# Fitting a minibinder to the STAS domain of Rv1739c

A site built from strand, loop and helix asks a binder to do two things at once: satisfy exposed backbone and polar groups, and cover the hydrophobic side chains between them. Here that site lies on the STAS domain of Rv1739c, a probable sulfate transporter from Mycobacterium tuberculosis, and the binder has 76 residues. All structures and effects of edits come from computational prediction, not measurement.

Target sequence: DYPQAKRVPGLVVYRYDAPLCFANAEDFRRRALTVVDQDPGQVEWFVLNAESNVEVDLTALDALDQLRTELLRRGIVFAMARVKQDLRESLRAASLLDKIGEDHIFMTLPTAVQAF

Starting binder: SPPGSMTEKVYTDENGRKVIELEIDGMTIWIIGDTVYMLVNAENVMELTKDELLDMYEDYKEEAPEVYEEIVKALQ

A model of the two together, with the target as the first chain:
């Protein structure tokens, strides 16, 4: 517990600590949405900290797009931070980079936090 | 993790701002100018003042004084 610190309202940050691939893509999407559903406030931004997600397959890319789409339906910005080169190129090839918007792709996590 | 473990990274973000990133016993802290953020459990972003950060680590004055001194230096 950290009673001196105040949670930044409207900001959810999420890190998926397993490889993001066909074997766990549905688990990823479900857990990400659960974090949003269980947030006590009105979520404005969901930031995926992608530092652990270097290589993704097509199923994982579909799950990312489905998550993005559902968040958009809820009026929630989907952003990503610490996107490694391999993942960035996969997102571009799948036309997800344009859908997310480069202004919501950040090199560092604190940059995303400050942009919020 | 063991009491008193700490790493420090200093870098410039893509917007030209200096970021001091501390990892203290598994906790990530970002110091950016006068603003301090803390990432709790890799998911919860907290904002606090420099004085509030020092208050959170007050016990480190006795338990891990080297870490406390580095926090003070990072906040200067």
């Amino acid at each position: 517990d950290y009673p001196q610190a105040k949670r930044v309202p409207g900001l959810v940050v999420y890190r998926y600590d397993a490889p993001l691939c066909f074997a766990n893509a549905e688990d990823f999407r479900r857990r990400a949405l659960t974090v949003v559903d269980q947030d006590p406030g009105q979520v404005e931004w969901f930031v995926l900290n992608a530092e652990s997600n270097v290589e993704v397959d097509l199923t994982a890319l579909d799950a990312l797009d489905q998550l993005r789409t559902e968040l958009l339906r809820r009026g929630i910005v989907f952003a990503m931070a610490r996107v490694k080169q391999d993942l960035r190129e996969s997102l571009r090839a799948a036309s997800l980079l344009d859908k997310i918007g480069e202004d919501h792709i950040f090199m560092t996590l604190p940059t995303a936090v400050q942009a919020f | 993790s063991p009491p008193g473990s700490m790493t420090e990274k200093v870098y410039t973000d893509e917007n030209g701002r200096k970021v001091i990133e501390l990892e203290i016993d598994g906790m990530t802290i970002w110091i950016i100018g006068d603003t301090v953020y803390m990432l709790v459990n890799a998911e919860n972003v907290m904002e606090l003042t420099k004085d509030e950060l020092l208050d959170m680590y007050e016990d480190y004055k006795e338990e891990a004084p080297e870490v406390y001194e580095e926090i003070v230096k990072a906040l200067q």

Each mutant is built on, and compared with, the best sequence so far, called the working design.

## W30L/A42W

Binder Trp30, on strand 3, rests against target Leu109 and Pro110, while the binder's loop residue Ala42 grazes target Val13 and Arg15. The W30L/A42W mutant is predicted to bind about as well as the working design and is not kept.

Leu30 retains only target Pro110, but Trp42 reaches target Val13, Arg15, Asn49 and Leu109. Burial gained at one position may offset burial lost at the other.

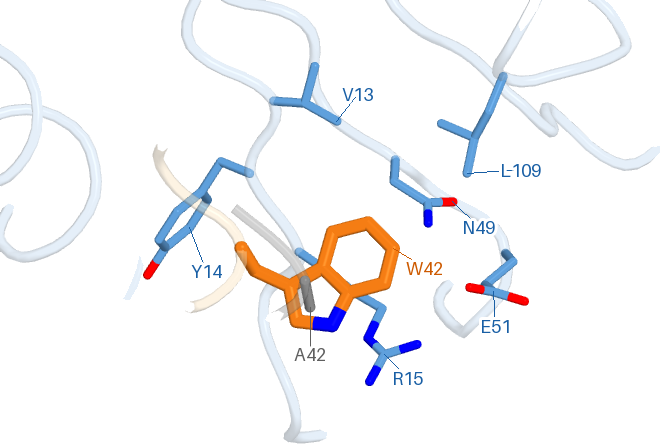
A42W near target Val13, Arg15, Asn49 and Leu109, with the old side chain gray, the new one orange and target residues blue. Throughout, dashed lines are the polar contacts of just the one model drawn; the discussion ignores those that don't recur across predictions.

## E14Y/E47F

Glu14, in a binder loop, hydrogen-bonds to target Thr111 and the backbone of Met107. Binder Glu47, on strand 5, pairs backbones with target Lys6. For this binder, E14Y/E47F is predicted to hinder binding.

The pose shifts, with Tyr14 bonding to the target backbone from Val83 to Gln85. Strand 5 loses its backbone bonds to target Lys6 and Val8, which probably costs more than the new contacts repay.

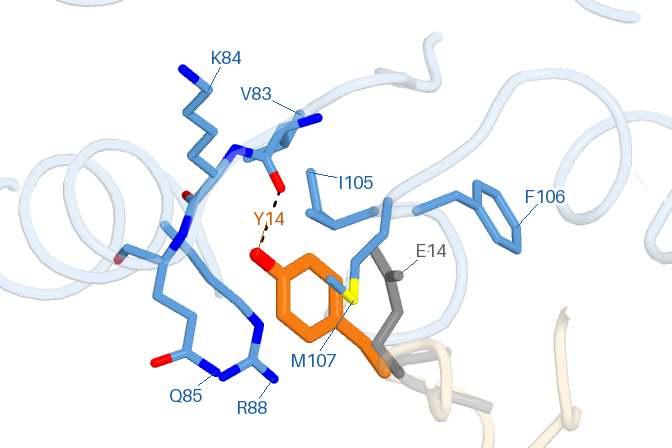
E14Y near target Val83, Gln85 and Met107, with the old binder laid onto the new pose.

## I32S/L48F

Binder Ile32, on strand 3, touches target Gln114, and Leu48, on strand 5, touches target Ala5. Under I32S/L48F, the modelled interface becomes neither clearly stronger nor weaker, so the working design stands.

Ser32 hydrogen-bonds to the same glutamine and Phe48 still covers the alanine. Such gains may balance losses elsewhere, including the backbone bond to target Val8.

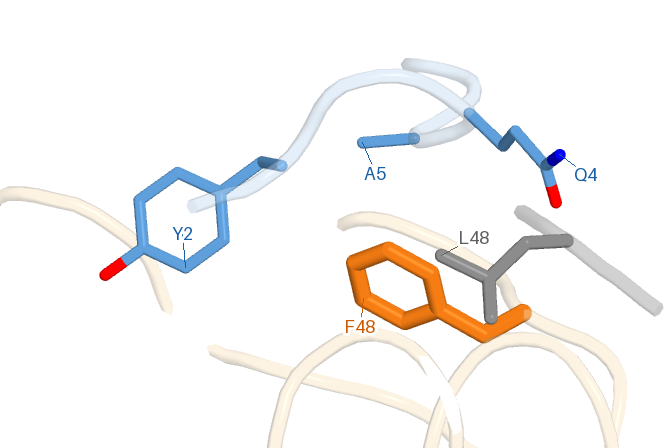
L48F beside target Tyr2, Gln4 and Ala5.

## L39F/N44W

Binder Leu39, on strand 4, only brushes target Val13 and Leu109, as Asn44, on strand 5, does target Arg7. L39F/N44W greatly weakens predicted affinity.

No reliable placement of the binder emerges. The added bulk may crowd the interface, but neither edit can be singled out.

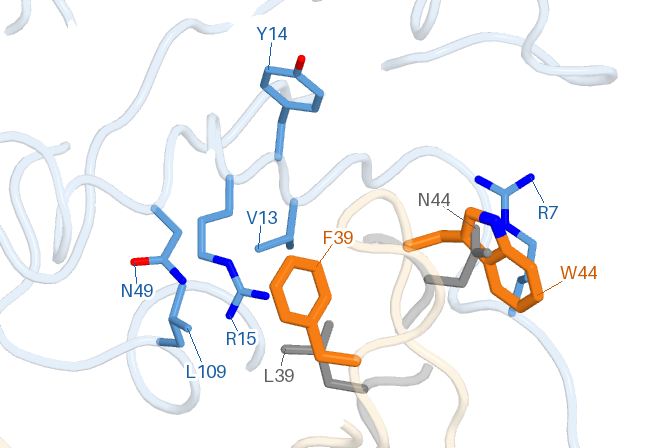
L39F and N44W with target Arg7, Val13 and Leu109.

## A42Y/E47Y

Tyrosines replace binder Ala42, just within reach of target Val13 and Arg15, and Glu47, the backbone partner of target Lys6. Grafting A42Y/E47Y onto the working design loosens its predicted grip.

Tyr42 meets target Arg15, and Tyr47 keeps the backbone bond while lying along target Lys6 to Val8. However, binder Glu14 loses its bonds to target Met107 and Thr111, so the cost may arise away from the edits.

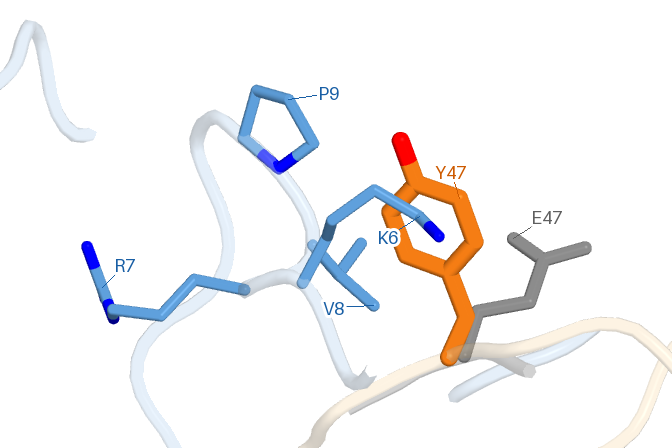
E47Y alongside target Lys6, Arg7, Val8 and Pro9.

## N15T/E21W

The binder's loop residue Asn15 skims target Thr111, while Glu21, on strand 2, has no persistent partner. Our model suggests that N15T/E21W severely hinders recognition of the target.

The complex is too uncertain for contacts to explain why. Even residues that contribute little direct contact are not necessarily free to change.

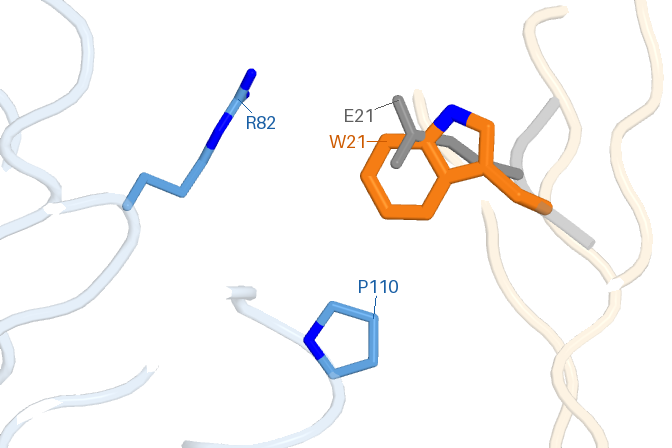
E21W with target Arg82 and Pro110.

## E43V/E52D

Binder Glu43, on strand 5, lightly touches target Val13 and Tyr14, and Glu52, in helix 1, leans on target Gln4. The E43V/E52D mutant is predicted to bind less avidly than the working design, though with some doubt.

Val43 pairs backbones with target Val13 and touches target Val35, while Asp52 stays on Gln4. Binder Val45 loses target Val13, but the contacts offer no clear explanation.

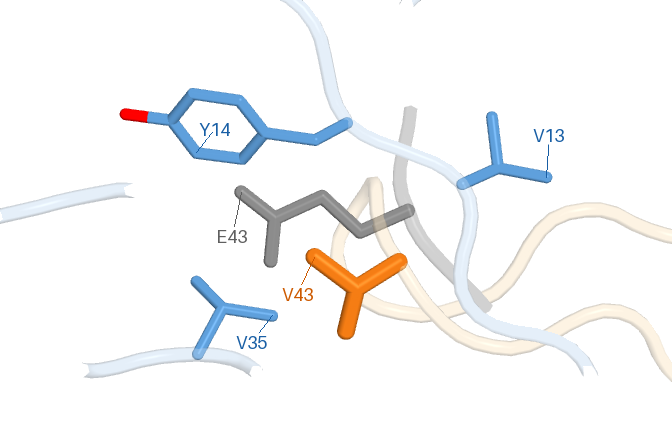
E43V near target Val13, Tyr14 and Val35.

## E43T/K61Y

Binder Glu43, marginally in contact with target Val13 and Tyr14, now becomes threonine. Lys61, a helix 1 residue without a steady target contact, becomes tyrosine. For this binder, E43T/K61Y is predicted to help binding, and the mutant becomes the working design.

Thr43 makes a backbone hydrogen bond with target Val13, while Tyr61 stays off the interface. Valine makes that bond too, so it cannot be the whole story. Threonine may suit a partly exposed strand position by combining β-branching with polarity, although the accompanying edits also differ.

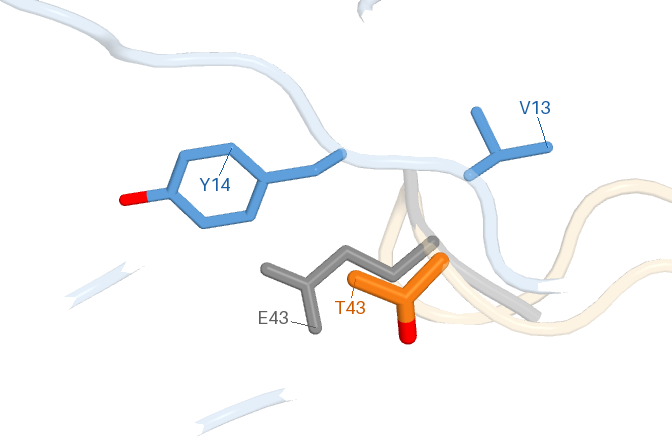
E43T beside target Val13 and Tyr14.

## A42N/A64N

Both alanines sit in binder loops, Ala42 grazing target Val13 and Arg15, and Ala64 making no lasting contact. Under A42N/A64N, the computed interface is about as strong as before, and the edits are not kept.

Asn42 remains peripheral and Asn64 finds no partner. Contacts gained at target Pro110 may compensate for those lost at target Tyr2.

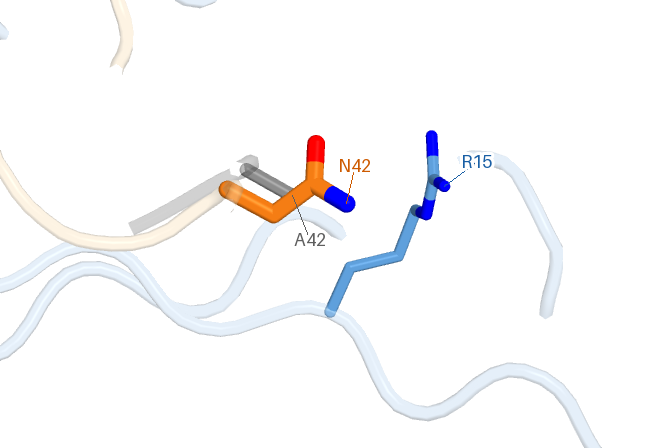
A42N next to target Arg15.

## N44Q/E52D

Binder Asn44 scarcely reaches target Arg7, and Glu52 rests on target Gln4. N44Q/E52D improves predicted affinity, and both edits are carried forward.

Gln44, longer by a methylene, now lies against that arginine, while Asp52 keeps the glutamine. Binder Val19 and Ile32 also close onto target Pro110. Since E52D earlier accompanied a probable loss, Gln44 is the likelier contributor, but no mutant isolates it.

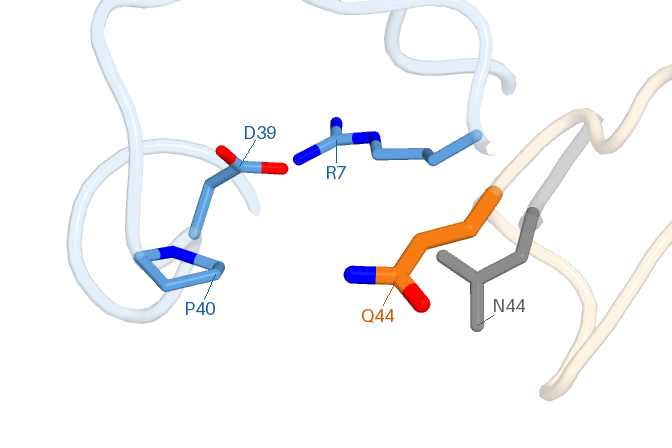
N44Q with target Arg7, Asp39 and Pro40.

## D13N/Y37I

Binder Asp13, on strand 1, brushes target Thr108 and Thr111, while Tyr37, on strand 4, covers target Val113 and Gln114. Grafting D13N/Y37I onto the working design is expected to loosen its grip.

Asn13 settles against target Thr111 and Ile37 keeps the tyrosine's partners, but binder Arg17 loses its bond to target Gln114. A broad ring with a hydroxyl may suit this partly polar helix better than isoleucine.

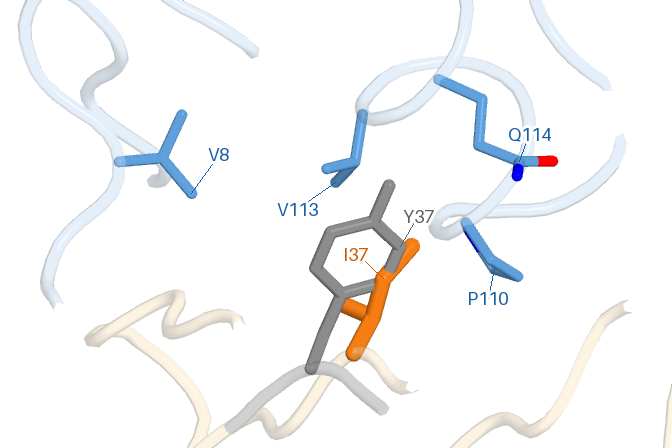
Y37I among target Val8, Pro110, Val113 and Gln114.

## E14F/V19L

Binder Glu14 bonds to target Met107 and Thr111, and Val19, on strand 2, touches target Pro110. Our model suggests that E14F/V19L strongly hinders recognition.

Leu19 keeps the proline, but Phe14 makes no stable contact. A phenyl ring cannot replace a carboxylate's hydrogen bonds, which plausibly accounts for much of the loss.

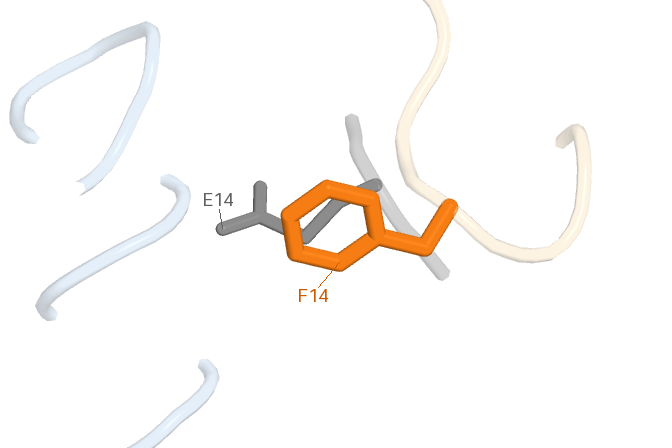
E14F, with the old binder laid onto the new pose and no target residue close enough to draw.

## V45M/D55S

Binder Val45, on strand 5, pairs backbones with target Val8 and sits among target Val8, Leu11 and Val113. Asp55, in the binder's helix 1, just reaches target Gln4. The V45M/D55S mutant is predicted to bind far more avidly than the working design and replaces it.

Met45 keeps the backbone bond and spans target Leu11, Leu109, Pro110 and Val113, while Ser55 hydrogen-bonds to target Gln4. The long, flexible methionine probably fills the hydrophobic space between the target's strand and helix more fully, though either edit could contribute.

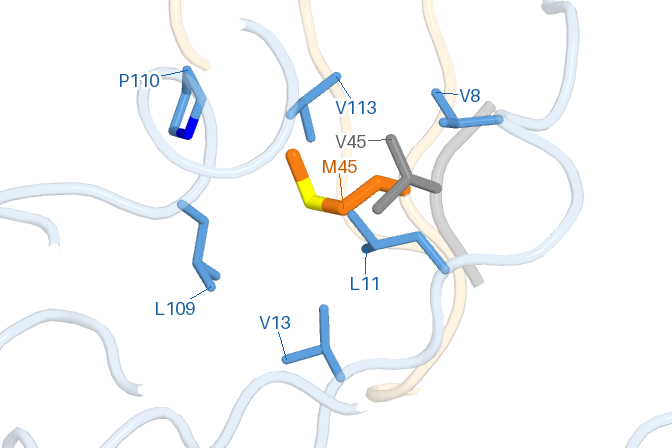
V45M among target Val8, Leu11, Leu109, Pro110 and Val113.

## T12E/E47Y

Binder Thr12, on strand 1, skims target Met107, while Glu47 pairs with target Lys6 and touches Val8. For this binder, T12E/E47Y is predicted to hinder binding slightly.

Glu12 stays marginal and Tyr47 preserves the backbone bond. Binder Met45 loses target Leu11 and Ser55 its bond to target Gln4, perhaps outweighing a new salt bridge from binder Glu21 to target Arg82.

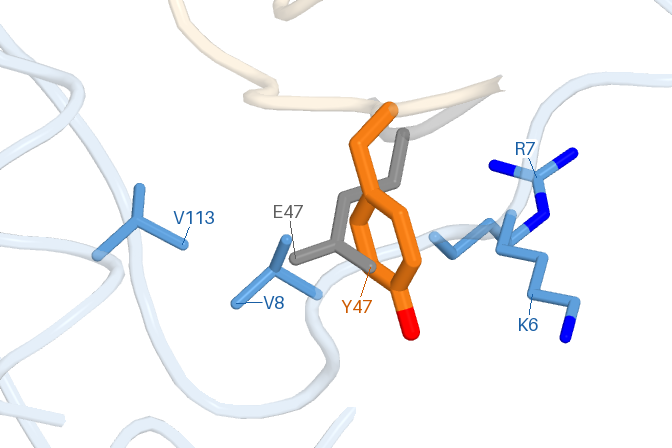
E47Y near target Lys6, Arg7, Val8 and Val113.

## E14L/E21R

Binder Glu14 holds target Met107 and Thr111, while Glu21 lies at the edge of contact with target Arg82. Under E14L/E21R, the predicted interface becomes far weaker.

No dependable pose results. Leucine's side chain cannot hydrogen-bond, and Arg21 may repel the target arginine, but both explanations are inferences from chemistry.

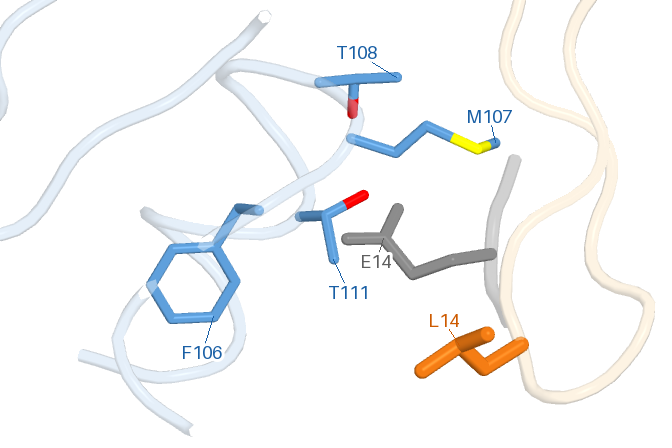
E14L with target Phe106, Met107, Thr108 and Thr111.

## K9D/L39W

Binder Lys9, on strand 1, sits near the like charge of target Arg82, and Leu39 now rests on target Val13. K9D/L39W slightly weakens predicted affinity.

Asp9 removes the like-charge pairing without forming a salt bridge. Trp39 bonds to the backbone of target Val13 and reaches target Arg15, Asn49 and Leu109. Its bulk may displace its neighbors, since binder Thr43, Met45 and Met46 all lose some packing.

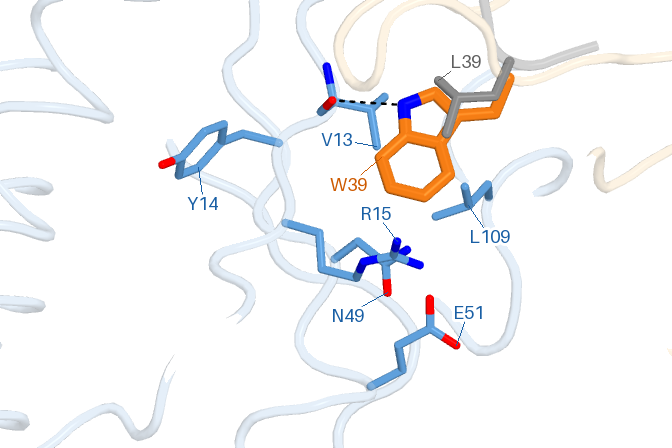
L39W among target Val13, Arg15, Asn49 and Leu109.

## E14W/L39Y

Aromatics replace binder Glu14, bonded to target Met107 and Thr111, and Leu39, resting on target Val13. Grafting E14W/L39Y onto the working design greatly loosens its predicted grip.

The binder cannot be placed with confidence. Loss of the glutamate's hydrogen bonds would fit the other mutants at position 14, though Tyr39 may add to the damage.

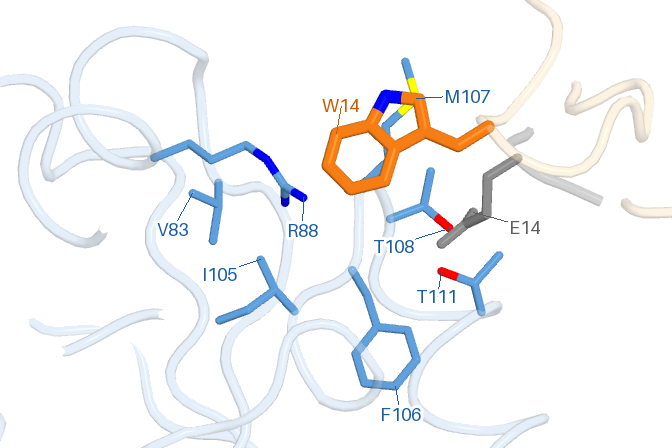
E14W with target Phe106, Met107, Thr108 and Thr111.

## The design carrying E43T/N44Q/V45M/E52D/D55S/K61Y

The overall best design is predicted to bind far better than the starting one, and its interface is confidently modelled.

Final sequence: SPPGSMTEKVYTDENGRKVIELEIDGMTIWIIGDTVYMLVNATQMMELTKDDLLSMYEDYYEEAPEVYEEIVKALQ

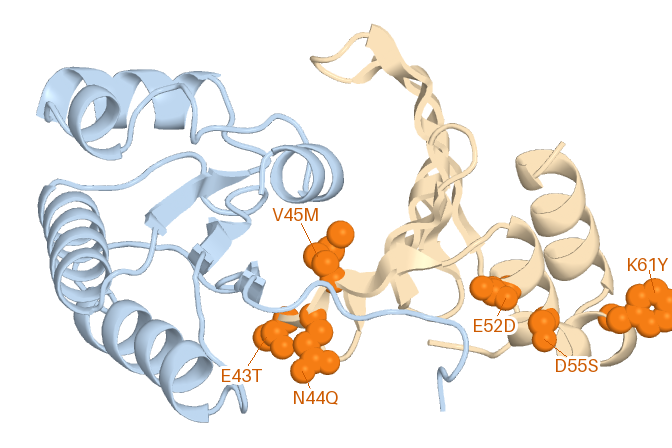
The final complex, with the target pale blue, the binder pale orange and side chains that differ from the start as orange spheres.

## What this target wants from a binder

The predictions favor a binder strand that satisfies the target's backbone, with positions 43, 45 and 47 bonding to target Val13, Val8 and Lys6, respectively. Along it they favor threonine at 43, glutamine at 44 against target Arg7, and methionine at 45 reaching the hydrophobic patch of target Leu11, Leu109, Pro110 and Val113. Each arrives with a second edit, so individual credit remains tentative.

Around that strand, binder Trp30, Ile32 and Tyr37 cover the target helix, and binder Met27, Met38, Val40 and Met56 surround target Tyr2. Short polar side chains, Asp52 and Ser55, meet target Gln4. Binder Glu14 supplies hydrogen bonds to target Thr111 and the Met107 backbone, and every mutant that swaps it for an aromatic or leucine is predicted to bind worse, usually far worse.

The predictions therefore favor keeping that glutamate and, more tentatively, Tyr37, and avoiding aromatics at binder positions 39 and 47. Position 42 appears more tolerant. Extra contacts from a large ring seem to offer little here when the existing hydrogen bonds and packing give way to make room.